Side-chain replacements in a minibinder against an actinomycete monooxygenase

A methionine on a helix of the target, a monooxygenase from Actinomycetes, sits amid a site that mixes nonpolar side chains with arginines, acidic residues and an exposed strand. The binder is a helical miniprotein of 75 residues. All structures and binding effects here are computed rather than measured, so however plausible, they remain predictions.

Target sequence: MSQDSRQDADVAPVTFVNVIEVPADQVERFVATWRERARIMSTAPGFRDSRLHRALSSETRFQLINVAHWDSRGAWQAAMANPEFRARMRALEDDPDITVSANPALYEVVAGFGEQLDE

Starting binder sequence: MSEEELEELLEKYEELLELLKEAFANTPGPHFFLNVARIFAGSADEEYFENGNPEKFEEAVENFEYYLEEFLERQ

Predicted starting complex, target first:
Amino acid sequence: MSQDSRQDADVAPVTFVNVIEVPADQVERFVATWRERARIMSTAPGFRDSRLHRALSSETRFQLINVAHWDSRGAWQAAMANPEFRARMRALEDDPDITVSANPALYEVVAGFGEQLDE
Amino acid sequence: MSEEELEELLEKYEELLELLKEAFANTPGPHFFLNVARIFAGSADEEYFENGNPEKFEEAVENFEYYLEEFLERQ
């Protein structure tokens, strides 16, 4: 069994998580614009799925969390270079009617329960 | 790419890293472009120092630069 190494992470599946702070009254507008960005990303090689989760309470600080799965870190990185995606991200940042803070990162599974994997 | 081109790219990368550090120090919260820029900076570091791959280093630096500059232009 191959030993885990940081170089091998470029070919292993990754989880993208974006923790989003947005005012509760802007959530529906954000979701609408997110659908267009997700559509673009869904056409990228190596895309698996993406879900945008909404907090059940308006008092929750991070009203939205996006969790997405990709075949590899490289696939995600290539998708982030897509000009249509970049244009939509610039439009979001330039929208004076949306206040958002986002903390995206890539993750690997290091432990789990109830999955098919050994350990 | 030539050794001269690689040296220039490395200098550019180091300058971008300094700007990234300053951007994080001066930014009062998380920001999508800034965090994505940091992910690409990490990729550039791996491609140059661990993998020795100048073409992938260049690609990572270009993506690093894109997201960092888009962030900085909006500050």

That methionine is M80, and in the starting model the binder's F32, V36, F40 and Y67 gather around it. The binder uses its second and third helices, along with the loop leading into the second, which lies beside the target strand at A102 and N103. Each round makes one replacement in the parent, the best design so far.

Is it true that S43D, in the binder's second helix, would leave binding unaffected? No, binding is predicted to rise. The serine hydrogen-bonds to target Q77. Aspartate keeps that bond and adds a salt bridge to target R73, while farther away the binder's R74 comes to rest against target E93. A short acidic side chain suits a spot between an amide and an arginine, although the salt bridge's part in the gain is only an inference. S43D is carried forward.

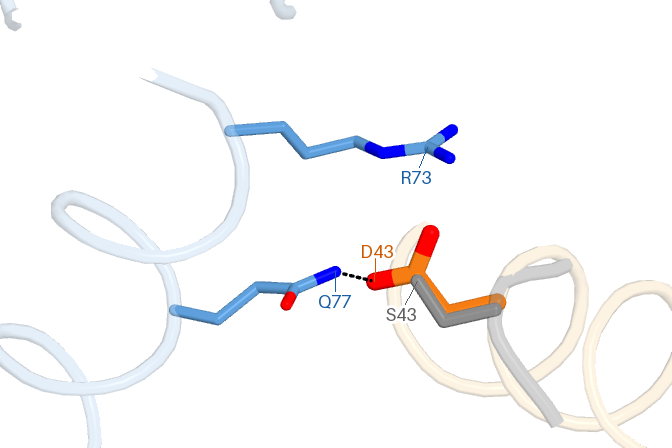
S43D is shown with target R73 and Q77, the old side chain in gray, the new one in orange and the target's residues in blue. In every panel, a dashed line is a polar contact in that particular model; the text goes by what most predictions agree on, which may be fewer bonds.

Does the A60L variant retain, exceed or fall short of the parent's binding? It exceeds it in the prediction. The alanine, in the third helix, has no lasting contact with the target, whereas leucine reaches target Q77. The binder's I39 also picks up a contact with target A105. The longer nonpolar side chain probably fills space that a methyl group leaves open. A60L joins S43D in the parent.

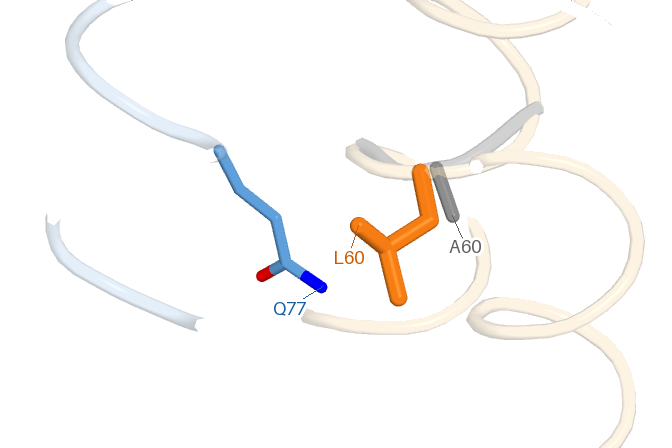
A60L is shown with target Q77.

Does H31S improve binding, or is it a liability? Neither; it is computed to be neutral. This loop histidine hydrogen-bonds to target E93 and pairs its backbone with that of target A102. Serine only grazes A102, and the binder's F32 loses touch with target N18. These contacts appear dispensable here, but nothing is gained, and the parent keeps H31.

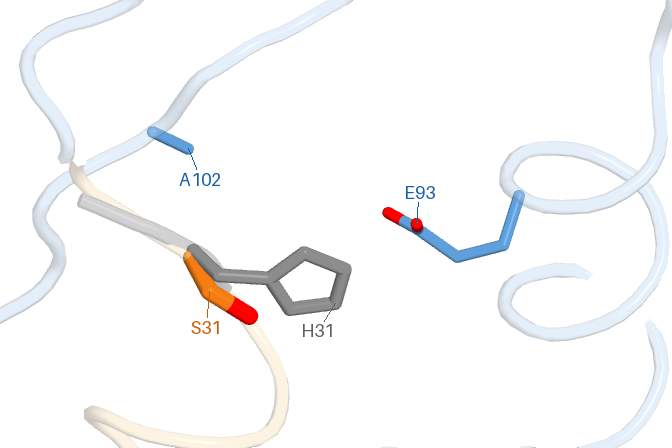
H31S is shown with target E93 and A102.

Does F40I leave the binder holding the target better or worse than the parent does? Far worse, by prediction. From the second helix, the phenylalanine lies against target W76, Q77 and M80. The isoleucine variant cannot be placed reliably on the target, so its contacts are unknown. Isoleucine is also hydrophobic, but shorter and branched near the backbone, which suggests that this patch needs the reach and flat face of the ring. F40 stays.

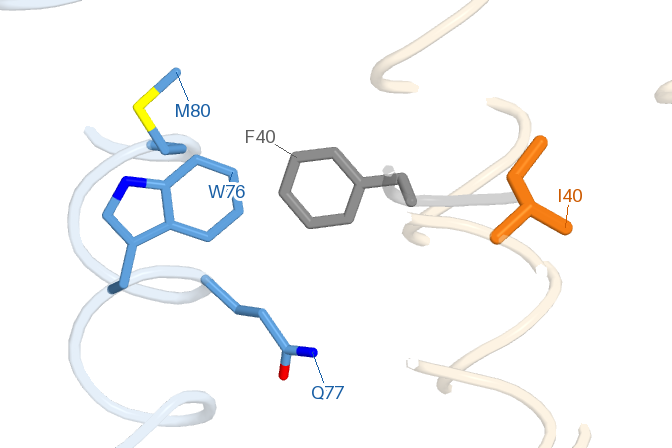
F40I, laid onto the parent's pose, is shown with target W76, Q77 and M80.

What is the net effect on binding when the parent receives N63Q? No net effect is predicted. The asparagine, in the third helix, hydrogen-bonds to target R86. Glutamine, longer by a methylene, preserves that bond, makes another to the backbone of target Q77 and touches target A81. The cost of ordering a more flexible side chain may offset the added contacts. The parent is unchanged.

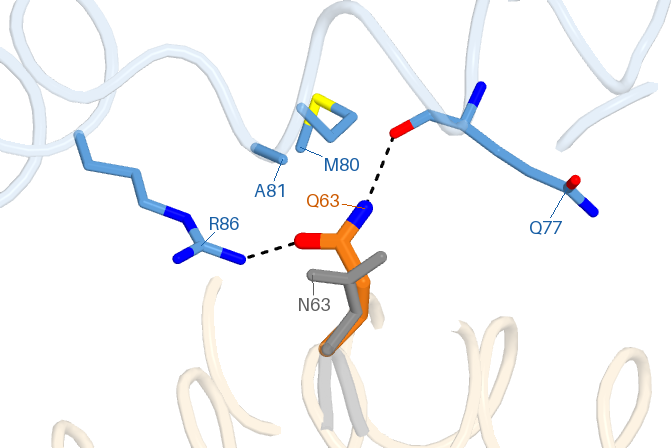
N63Q is shown with target Q77, M80, A81 and R86.

Is it true that E47Q would leave binding unaffected? Yes, modelled binding is essentially the same. The glutamate, in the second helix, sits near the similarly charged target D10. Glutamine removes the charge and scarcely brushes D10. Relieving a repulsion might seem useful, but this one is probably weak, perhaps because water screens it. E47 remains.

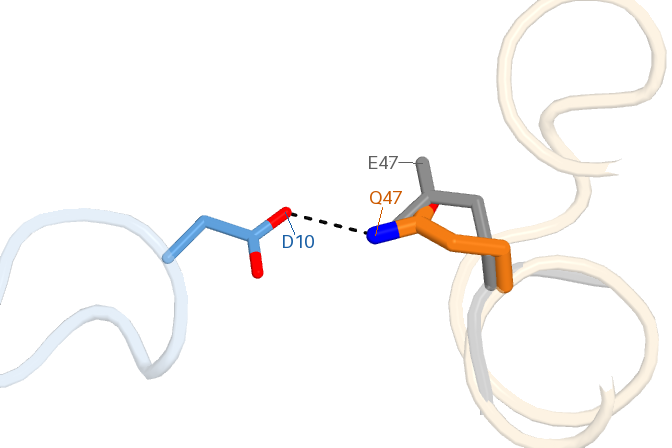
E47Q is shown with target D10.

Does the N63W variant match, surpass or fall short of the parent's binding? It is predicted to fall short. Tryptophan leans on target A81 and R86 but gives up the asparagine's hydrogen bond to R86, and the binder's Y67 loses its own contact with that arginine. Since glutamine keeps the bond and is tolerated, the likely trouble is the missing bond, a bulky ring disturbing its neighbor, or both. The replacement is dropped.

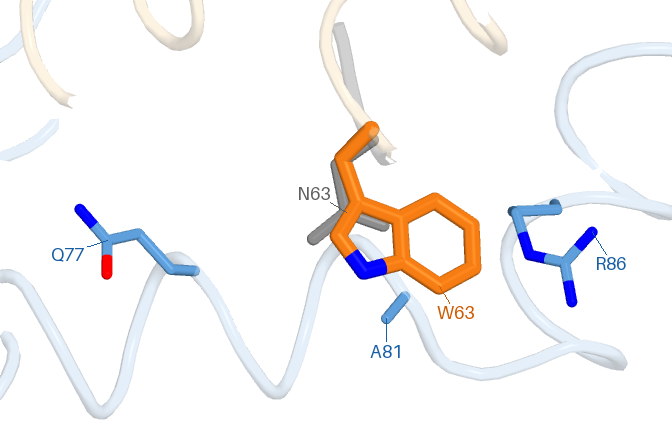
N63W is shown with target Q77, A81 and R86.

Is G29K a help to binding or a liability? It improves predicted binding. The glycine, in the loop before the second helix, makes no persistent target contact, and lysine itself only skims target S101. Next door, however, the binder's P30 gains a backbone-to-backbone hydrogen bond with target A102. Replacing a flexible glycine may settle the loop against the target strand, so the benefit need not come from the charge. G29K is carried forward with S43D and A60L.

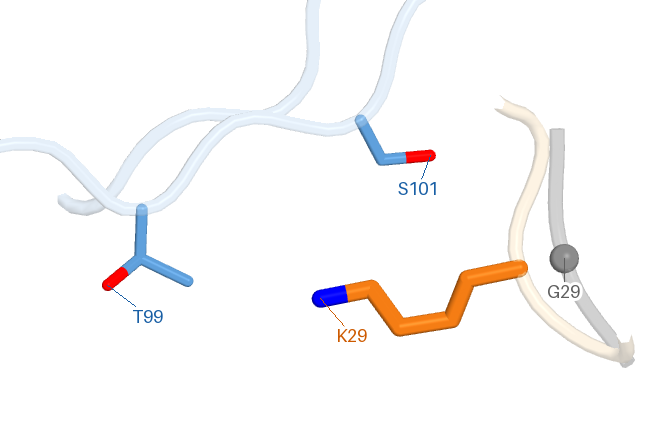
G29K is shown with target T99 and S101.

With Y67D, does the binder bind better or worse than the parent? Much worse, according to the model. The tyrosine, in the third helix, rests on target M80 and R86 and hydrogen-bonds to the backbone of M80. The aspartate variant yields no trustworthy arrangement of the complex. An acid near R86 might look attractive, but aspartate lacks the ring's surface and reach, and it would probably bring a charge close to the nonpolar methionine. Y67 stays.

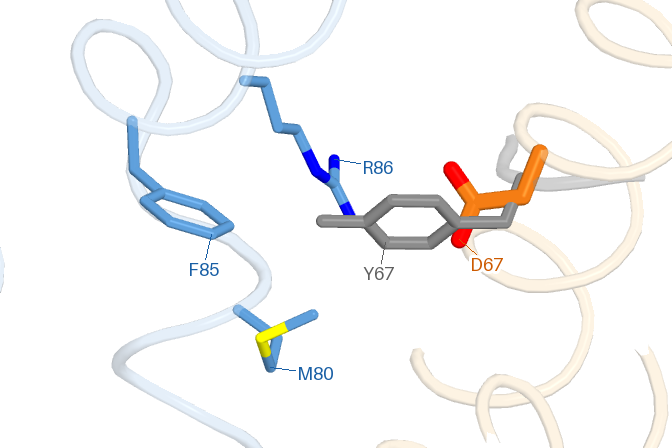
Y67D, laid onto the parent's pose, is shown with target M80, F85 and R86.

What is the net effect of altering the parent to give E46K? Computed binding shows no net change. The glutamate, in the second helix, forms a salt bridge with target R73 but also lies near the negative target D10. Lysine loses both interactions and puts its own positive charge near R73. With opposite charges close together on the target, neither sign seems to have an advantage. The parent keeps E46.

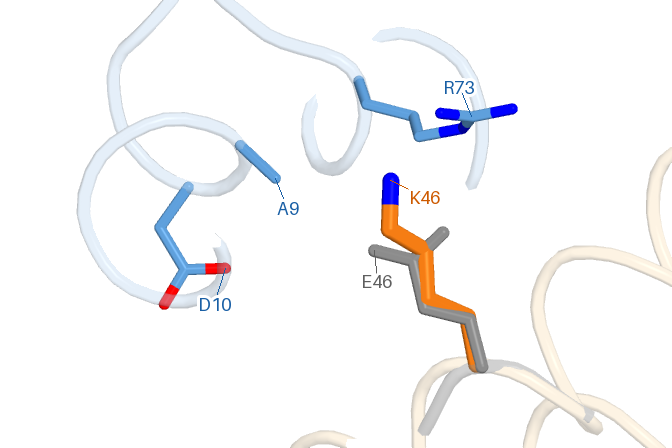
E46K is shown with target A9, D10 and R73.

Is it true that N63Q would leave binding unaffected now that the parent carries G29K? Yes, the prediction is essentially unchanged. As before, glutamine keeps the asparagine's hydrogen bond to target R86 while reaching target A81 and the backbone of Q77. On both parents, the extra contacts bring no evident benefit. N63 remains.

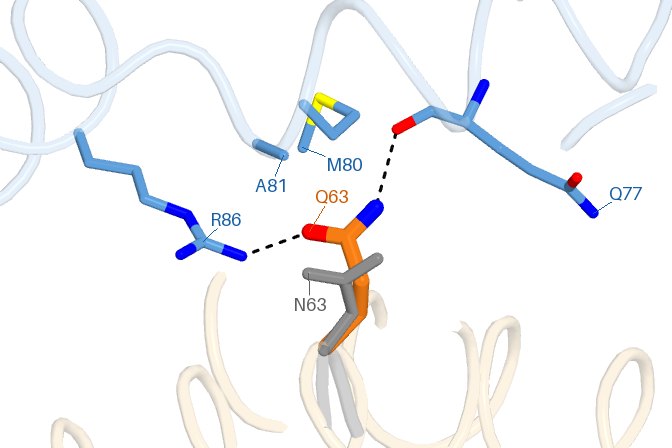
N63Q is shown with target Q77, M80, A81 and R86.

Does the D43S variant retain, exceed or fall short of the parent's binding? It is expected to retain it. Restoring serine preserves the hydrogen bond to target Q77 and removes the salt bridge to R73, and the binder's E46 no longer sits close to target D10. The first round favored aspartate, yet undoing it now has no clear cost. The eased repulsion may compensate, or the later replacements may make the bridge matter less; the contacts do not settle this. D43 stays in the parent.

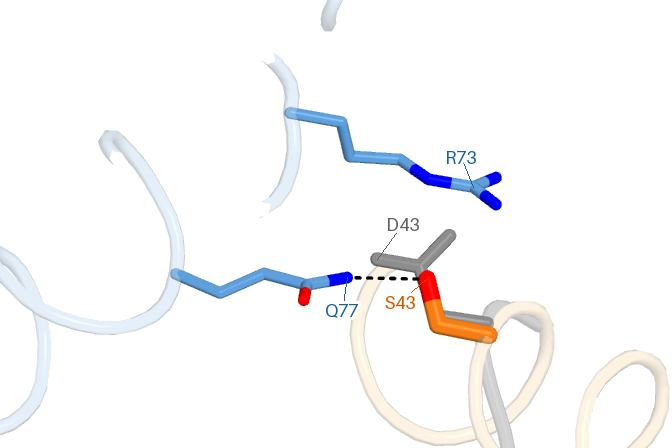
D43S is shown with target R73 and Q77.

Does I39L improve binding, or does it hurt? Neither; it is neutral in the model. At this second-helix position, isoleucine and leucine both nestle against target W76 and A105. Elsewhere, the binder's K56 loses a hydrogen bond to target Q77. The spot seems to accept either branching pattern in a nonpolar side chain of this size. I39 is kept.

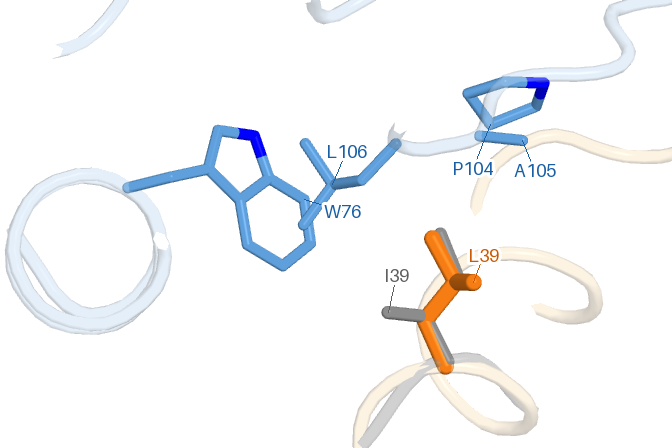
I39L is shown with target W76, P104, A105 and L106.

Does R74S leave binding better or worse than in the parent? Neither; predicted binding looks about equal. The arginine, near the end of the third helix, forms a salt bridge with target D94 and touches E93, but lies near the positive target R90. Serine sheds both the bridge and the repulsion, stays against E93 and hydrogen-bonds to it, while the binder's H31 loses its packing there. These gains and losses plausibly cancel. R74 remains.

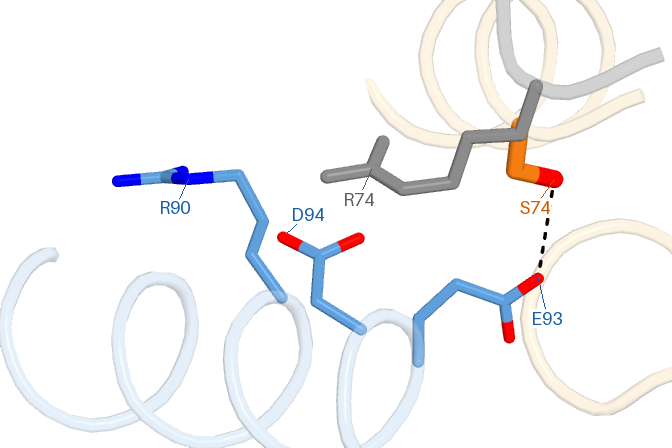
R74S is shown with target R90, E93 and D94.

What is the net effect on binding of F33Y? None is predicted. The phenylalanine, early in the second helix, lies against target M89, R90 and E93. Tyrosine still presses on M89 and E93 and hydrogen-bonds to the backbone of M89 and R90. Meanwhile, packing is lost between binder H31 and target E93, and between binder E70 and target R90. The new bonds may merely repay those losses and the cost of taking a hydroxyl out of water. F33 stays.

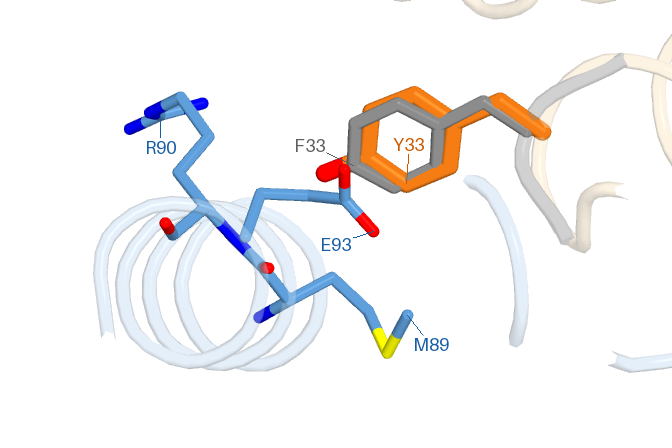
F33Y is shown with target M89, R90 and E93.

Is it true that F32W would leave binding unaffected? Yes, computed binding is about the same. The phenylalanine, at the start of the second helix, sits among target N18, M80, M89, A102 and P104. Tryptophan keeps these contacts and extends to target F16 and F85, while the binder's H31 loses its packing against target E93. The pocket apparently has room for a larger ring, though the contacts do not explain why filling it brings no gain. The parent keeps F32.

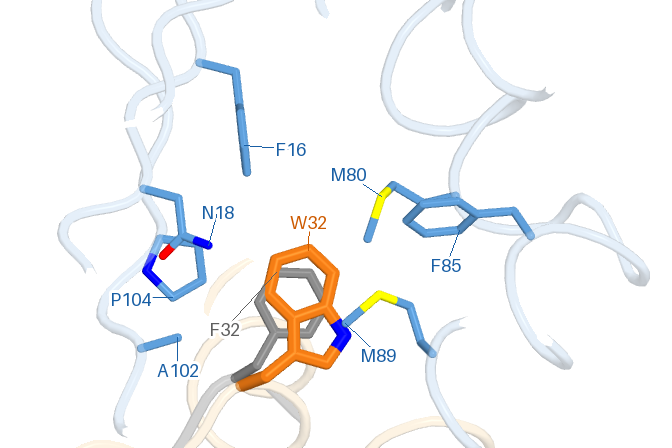
F32W is shown with target F16, N18, M80, F85, M89, A102 and P104.

The best design overall is G29K/S43D/A60L. It is predicted to bind far better than the starting design, and its interface is modelled with confidence.

Final binder sequence: MSEEELEELLEKYEELLELLKEAFANTPKPHFFLNVARIFAGDADEEYFENGNPEKFEELVENFEYYLEEFLERQ

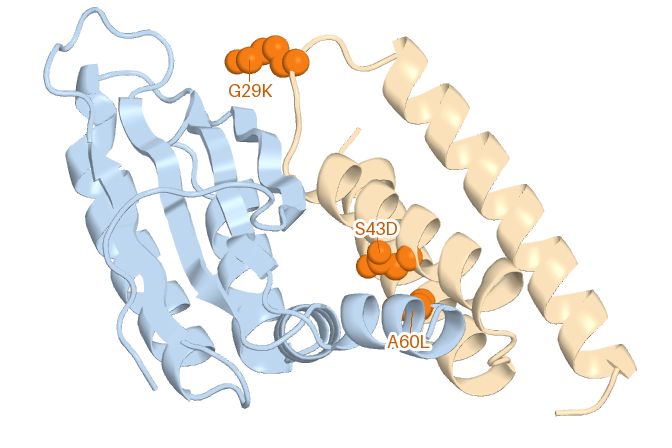
The whole final complex is shown with the target in pale blue, the binder in pale orange and the side chains that differ from the start as orange spheres.

The predictions favor a binder that sets aromatic rings around target M80. Binder F40 and Y67 have the strongest evidence for carrying the interface, since isoleucine at the first and aspartate at the second each cause a large predicted loss. Binder positions 32, 33 and 39 extend this packing and tolerate close relatives: phenylalanine or tryptophan at 32, phenylalanine or tyrosine at 33, and isoleucine or leucine at 39.

Around that core, the predictions favor leucine over alanine at binder position 60, against target Q77, and lysine over glycine at 29, beside the target strand. Aspartate at 43 suits target R73 and Q77, although serine does about as well once the other replacements are present. Position 63 does best with an amide that can hydrogen-bond to target R86, while the replacements tried at 31, 46, 47 and 74 make little difference. The changes to avoid are trading the rings at 40 and 67 for smaller side chains and putting a bulky tryptophan at 63.